A nanobody and its variants against a RelE/ParE family toxin

Let me begin with a tyrosine, the lone aromatic residue in a mostly helical site of aliphatic and charged side chains. It belongs to our target, a type II toxin-antitoxin system RelE/ParE family toxin from Flavobacteriaceae. Every structure and binding outcome I describe was predicted by computer, and none was measured.

Here is the target: MSNYRISIEEDAKFDIAEGYDWYSKISEKVSDSFLVQIKKTIEYLEQDPFLFQLIYKNYRQVPVKKFPFVIIYKVETQSVKIYRVFPTKMDPSSKFKILRN

And here is the starting nanobody: EVQLVESGGGVVQPGRSLRLSCAASGFTSIFDTTHWVRQAPGKGLEWIGNINFIGRTYYNPSLKSLVTISRDDSTNTLYLQMNSLRAEDTAIYYCARTKDPLASNRRPGYFPYWGKGTLVTVSS

Modelled complex:
Amino acid sequence: MSNYRISIEEDAKFDIAEGYDWYSKISEKVSDSFLVQIKKTIEYLEQDPFLFQLIYKNYRQVPVKKFPFVIIYKVETQSVKIYRVFPTKMDPSSKFKILRN
Amino acid sequence: EVQLVESGGGVVQPGRSLRLSCAASGFTSIFDTTHWVRQAPGKGLEWIGNINFIGRTYYNPSLKSLVTISRDDSTNTLYLQMNSLRAEDTAIYYCARTKDPLASNRRPGYFPYWGKGTLVTVSS
């Protein structure tokens, strides 16, 4: 059993903030629920980051429950880096261009 | 196991500004929400505002024009900037922490983690 240290890259924080701000226009309850689901998803990665498939190089993605987003991350030695939070409908080639950086 | 330590209080003249600090240590999570709360002599707890893990701040509408909350993640420190202080701003100022990202939770009686507070006295 291992717990991975989580770090959230600035681009991922920006992605989350954009989603949060969008849902805040609907209601504070919905935007809070978005953050709760982001938190739950990332906390699952602390326990078992290998359950989700590789999508491009060493990047993996995990869906956020109840919201149309995926979290893009990498697993390093005893840590998980959260790189981006993309809409589920973003096509794969667009994701790969962004992750290529 | 979360420790919160406020500092920066003291006696200040009306109209002046003051910045309070709250250093967090111990078992903390990036998803925690941190709040500023105050209690004037003989009064109940008054929520001032909070900041969530993505850096969005929310304020008590009655205080919004007077205060600014900011955070330095590299030092795990929260700040409260107060401007144009008045005698009615005399209070013990606390930082408090909830273990969730819920910015809508603004009722201090439910907050589980508190600092010891720092006294601000606004008087001539």

I number residues sequentially along each chain, without an antibody numbering scheme, and our tyrosine is Y20. At the start, the binder's CDR2 surrounded it with I54, R56 and Y58, while F53 lay against target L35. In CDR1, I30 and F31 met target I8, on a strand, and CDR3 followed the helical stretch from target E28 to K39. Each mutant was made from the best design so far, which I call the working design, and compared with it.

Due to I54N, the predicted interaction was undermined. In CDR2, the isoleucine had rested against target I16, A17 and Y20, a largely nonpolar piece of helix. The mutant could not be placed on the target with confidence, so I can only infer that a polar amide was a poor substitute there. The isoleucine stayed.

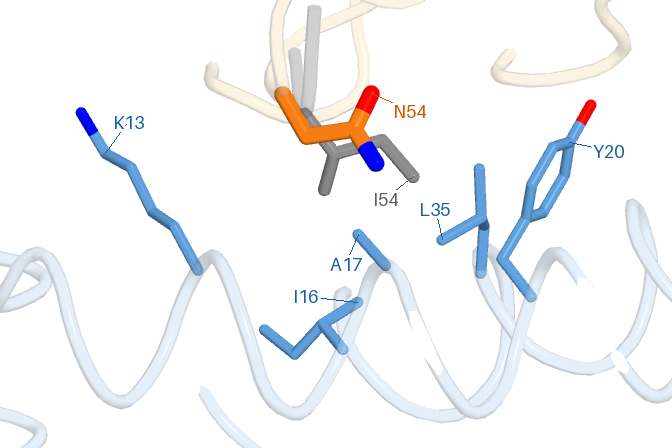
I54N is laid onto the earlier design's pose, with the old side chain gray, the new one orange, and target residues including I16, A17 and Y20 blue. The close-ups each come from a single predicted structure, whose polar contacts are dashed; the description keeps to bonds found in a majority of the models.

Predicted affinity following L102F turned out lower. This CDR3 leucine had lain against target D32 and V36, and with phenylalanine no reliable binding arrangement emerged. Perhaps the larger, rigid ring was hard to accommodate beside the helix. The working design was unchanged.

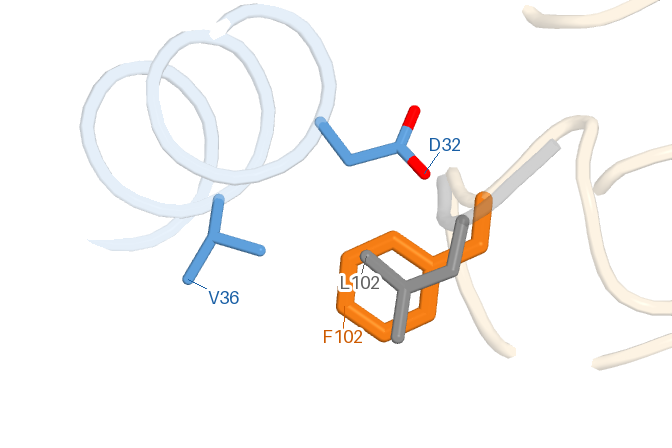
L102F is shown with target D32 and V36.

Assessment of R106W against the target placed it about level with the working design in predicted binding, and it was not kept. The CDR3 arginine had formed a salt bridge with target E28, whereas tryptophan found no lasting partner. Elsewhere, CDR1 gained contacts with target I6 and E43, binder I54 and P101 lost some packing, and framework R71 came near the like-charged target K13. The salt bridge may have mattered little, or the gains may have offset the losses.

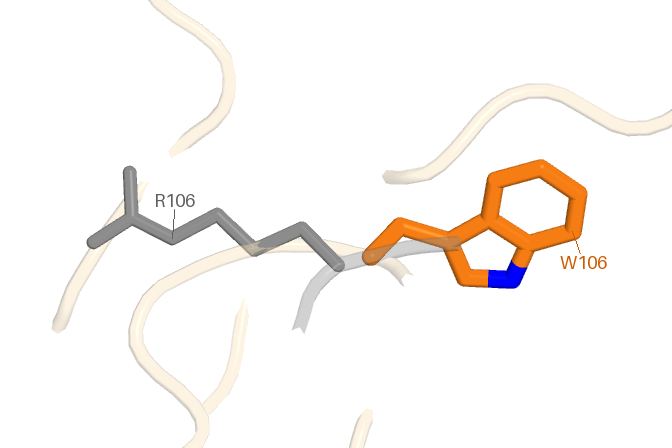
R106W is shown with the old binder laid onto the new pose and no target residue near enough to draw.

The effect of S104Y on affinity was expected to be negligible. The CDR3 serine had touched target E28 and hydrogen-bonded to D32 through both backbone and side chain. Tyrosine simply leaned on D32, while binder I54 picked up target L35. It looked like an even trade of hydrogen bonding for packing, and the serine remained.

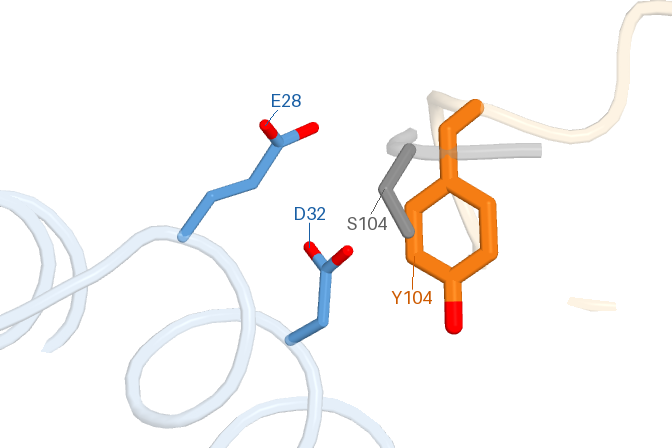
S104Y is shown beside target E28 and D32.

Under L102G, modelled binding to the target was better, and this mutant became the working design. Glycine gave up the leucine's packing on target D32 and V36 and only grazed D32, but nearby binder K99 gained a backbone hydrogen bond to target K39. Glycine allows backbone shapes that other residues resist, so it may have let CDR3 settle differently.

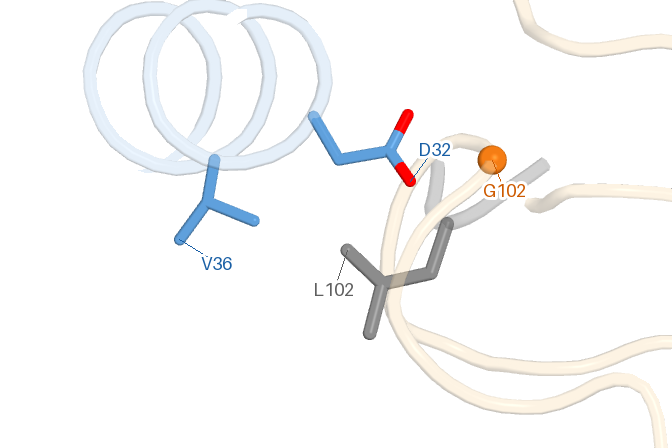
L102G is shown with target D32 and V36.

A quick look at I30P suggested that it helped predicted binding, and it too was carried forward. The CDR1 isoleucine had touched target I8, while proline had no consistent contact, so the contacts do not explain the gain. Proline restricts the backbone and might have steadied the loop, but that is conjecture.

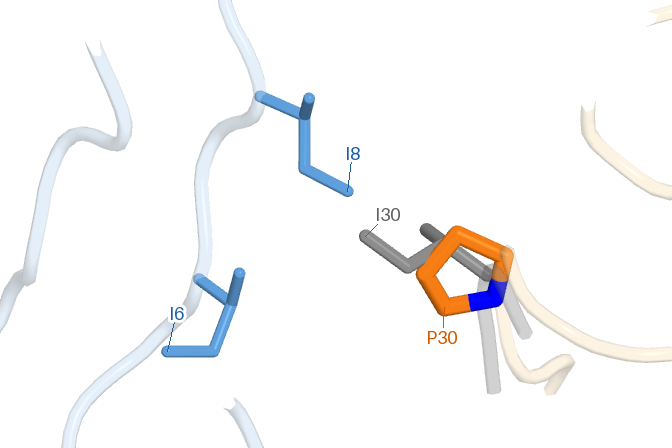
I30P is shown near target I6 and I8.

Due to Y58H, the computed interaction was reinforced, and histidine joined the working design. The CDR2 tyrosine had both packed against target Y20 and hydrogen-bonded to it. Histidine retained the hydrogen bond, and over in CDR1, P30 came into contact with target I8. A smaller polar ring may have met the target's tyrosine more comfortably.

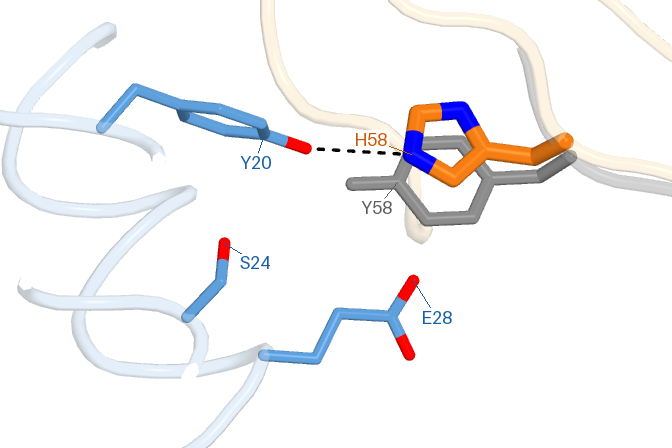
Y58H is shown with target Y20, S24 and E28.

Predicted affinity following F53L turned out far lower. In the working design, this CDR2 phenylalanine reached both I16 and L35 on the target, whereas leucine merely brushed I8. Both side chains are hydrophobic, so I infer that the reach and flat shape of the ring mattered. Phenylalanine was retained.

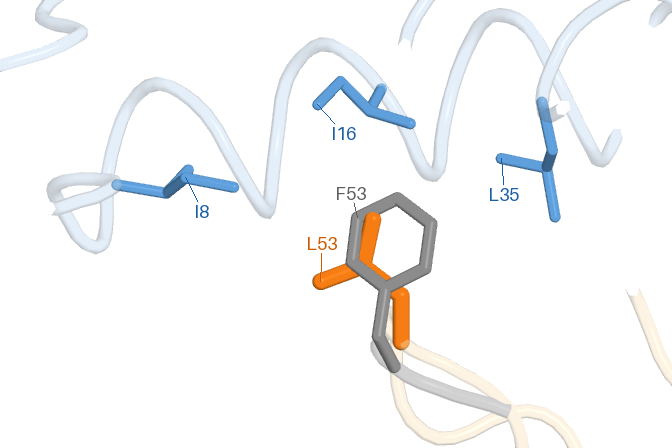
F53L is shown among target I8, I16 and L35.

Assessment of D100N placed its predicted binding below that of the working design, so it was dropped. Aspartate and asparagine at this CDR3 position each made only glancing contact with target V36, which leaves the result unexplained. The two are nearly the same shape, so the lost charge may have served some indirect role.

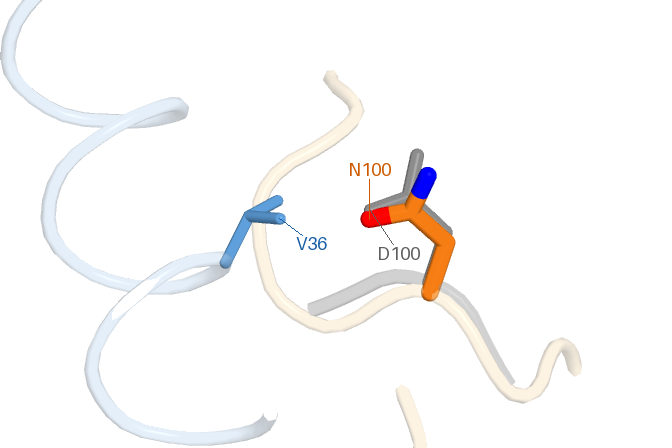
D100N is shown next to target V36.

The effect of G102L on affinity was expected to be about nil, and glycine stayed. Restoring leucine recovered the packing on target D32 and V36 and brought binder A103 against E28. In exchange, binder K99 lost its backbone hydrogen bond to K39, and P101 lost touch with V36. Notice that glycine's earlier advantage did not reappear with P30 and H58 present, so it may have depended on the rest of the binder.

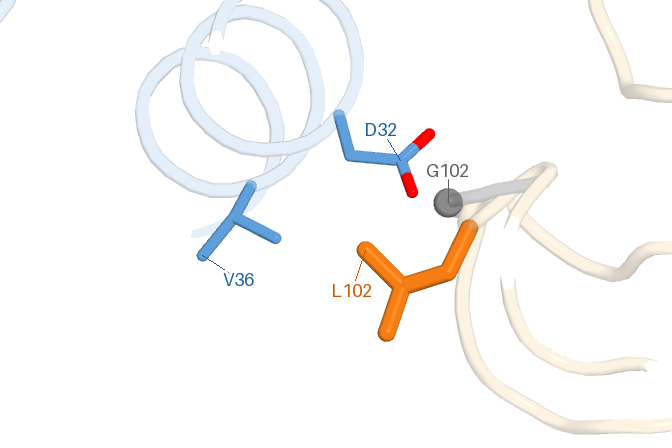
G102L is shown with target D32 and V36.

Under F31K, modelled binding was far worse, and the mutant was set aside. The CDR1 phenylalanine had nestled among target I8, K39 and I42, spanning strand and helix. With lysine there was no trustworthy placement of the binder. A positive charge would plausibly be unwelcome between isoleucines and beside another lysine.

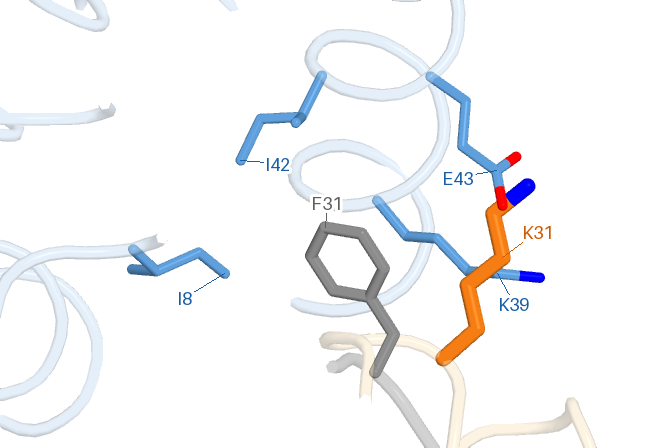
F31K is laid onto the earlier design's pose, with target I8, K39, I42 and E43.

A quick look at F31L suggested that it hurt predicted binding, so phenylalanine stayed. Leucine still touched target I8, K39 and I42, but binder P30 shifted from target I8 to I6, and binder F53 lost I16. The penalty was milder than with lysine, as one would expect if leucine had suitable chemistry but filled the space less well.

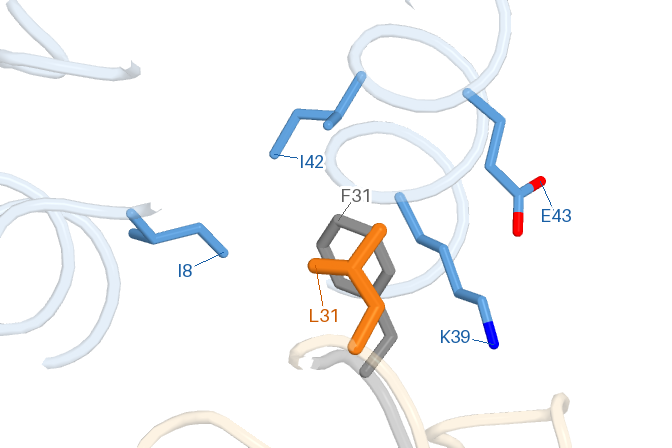
F31L is shown with target I8, K39, I42 and E43.

Assessment of N52Q/A103G placed it above the working design in predicted binding, and both mutations were adopted. In CDR2, asparagine had only skimmed target Y20 and L35, while the longer glutamine lay against Y20 and hydrogen-bonded to it. In CDR3, glycine made no stable contact, and the backbone hydrogen bonds from binder positions 103 and 104 to target D32 disappeared. Meanwhile, binder P30 moved from target I8 to I6, and framework D73 gained a salt bridge to target K13, although R71 also brought a like charge near that lysine. The new hold on Y20 is a tempting explanation, but neither mutation was tried alone.

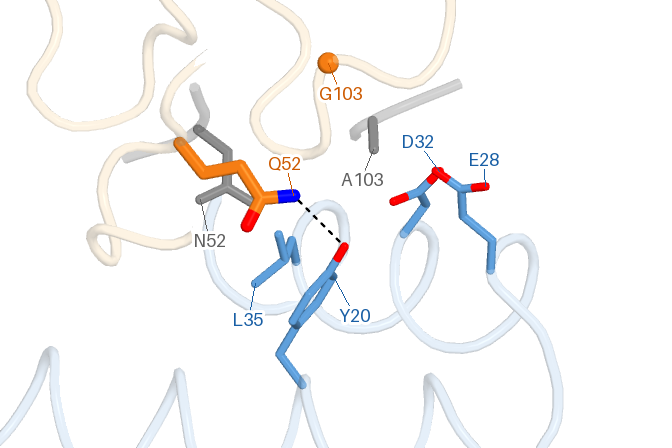
N52Q/A103G is shown with target Y20, E28, D32 and L35.

The predicted effect of F31S on affinity was strongly detrimental, and it was rejected. Serine kept the phenylalanine's contact with target K39 but lost I8 and I42, and the return of binder P30 to I8 did not compensate. Taken with lysine and leucine, this suggested that the position needed a side chain both large and nonpolar.

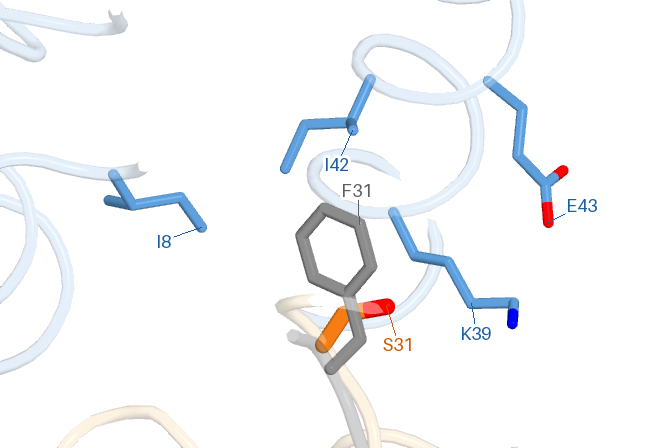
F31S is shown with target I8, K39, I42 and E43.

Under F53Y/R56H, computed binding was far worse, and neither mutation was kept. Binder F53 had been packed against target I8, I16 and L35, while R56 lay along Y20 and formed a salt bridge with D21. The mutant gave no dependable complex to inspect. A hydroxyl in a nonpolar patch could be costly, as could replacing a long, charged arginine with histidine, and I cannot separate the two.

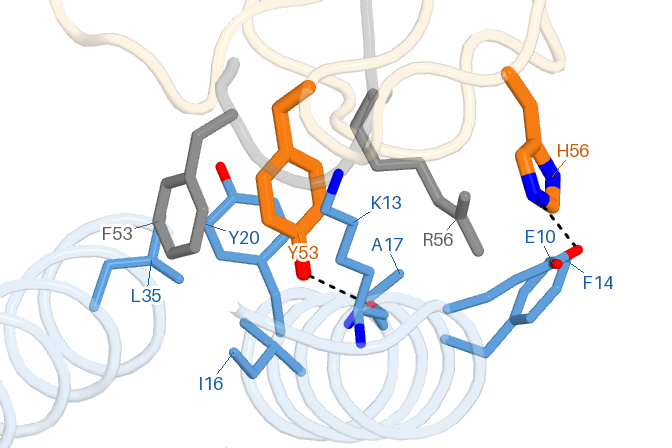
F53Y/R56H is shown with target residues including I16, A17, Y20 and L35.

Due to F31D/F53V, the predicted interaction was severely undermined, and the working design stood. Together, the two rings had covered target I8, I16, L35, K39 and I42, and without them the binder's position was uncertain. Putting a carboxylate and a short branched side chain in their places probably removed much of the hydrophobic packing. That fits the single mutants at both positions, though each mutation's share is unknown.

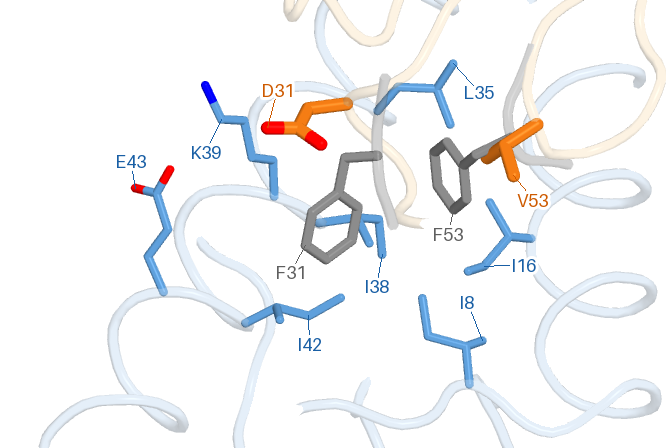
F31D/F53V is shown with target residues including I8, I16, L35, K39 and I42.

The best design overall therefore carried I30P/N52Q/Y58H/L102G/A103G. It ranked far above the start in predicted binding, and its interface was modelled with confidence.

Here is its sequence: EVQLVESGGGVVQPGRSLRLSCAASGFTSPFDTTHWVRQAPGKGLEWIGNIQFIGRTHYNPSLKSLVTISRDDSTNTLYLQMNSLRAEDTAIYYCARTKDPGGSNRRPGYFPYWGKGTLVTVSS

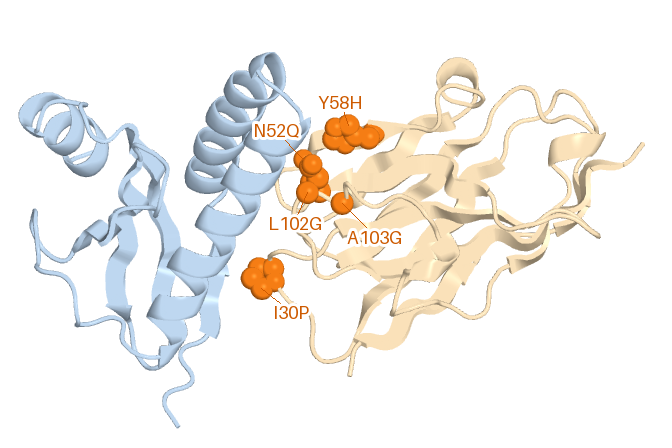
The whole final complex is shown with the target pale blue, the binder pale orange, and the side chains that differ from the start as orange spheres.

So what does this target want from a binder? Most clearly, the predictions favored phenylalanines at binder positions 31 and 53, the first against target I8, K39 and I42, the second against I8, I16 and L35. Beside them, nonpolar I54 was preferred to asparagine. Around target Y20, the favored design offered side chains that could both pack and hydrogen-bond, Q52 and H58, along with R56 reaching to target D21, although the contributions of Q52 and R56 were never isolated.

Elsewhere, the predictions favored proline at binder position 30 and aspartate at 100, for reasons the contacts left open. In CDR3, P101 rested on target L35, V36 and K39, while the positions after it allowed some choice: glycine or leucine at 102, serine or tyrosine at 104, and arginine or tryptophan at 106. What the predictions advised against was phenylalanine at 102, a polar amide at 54 and, above all, trading the ring at 31 for a small or charged side chain or the ring at 53 for a smaller aliphatic one.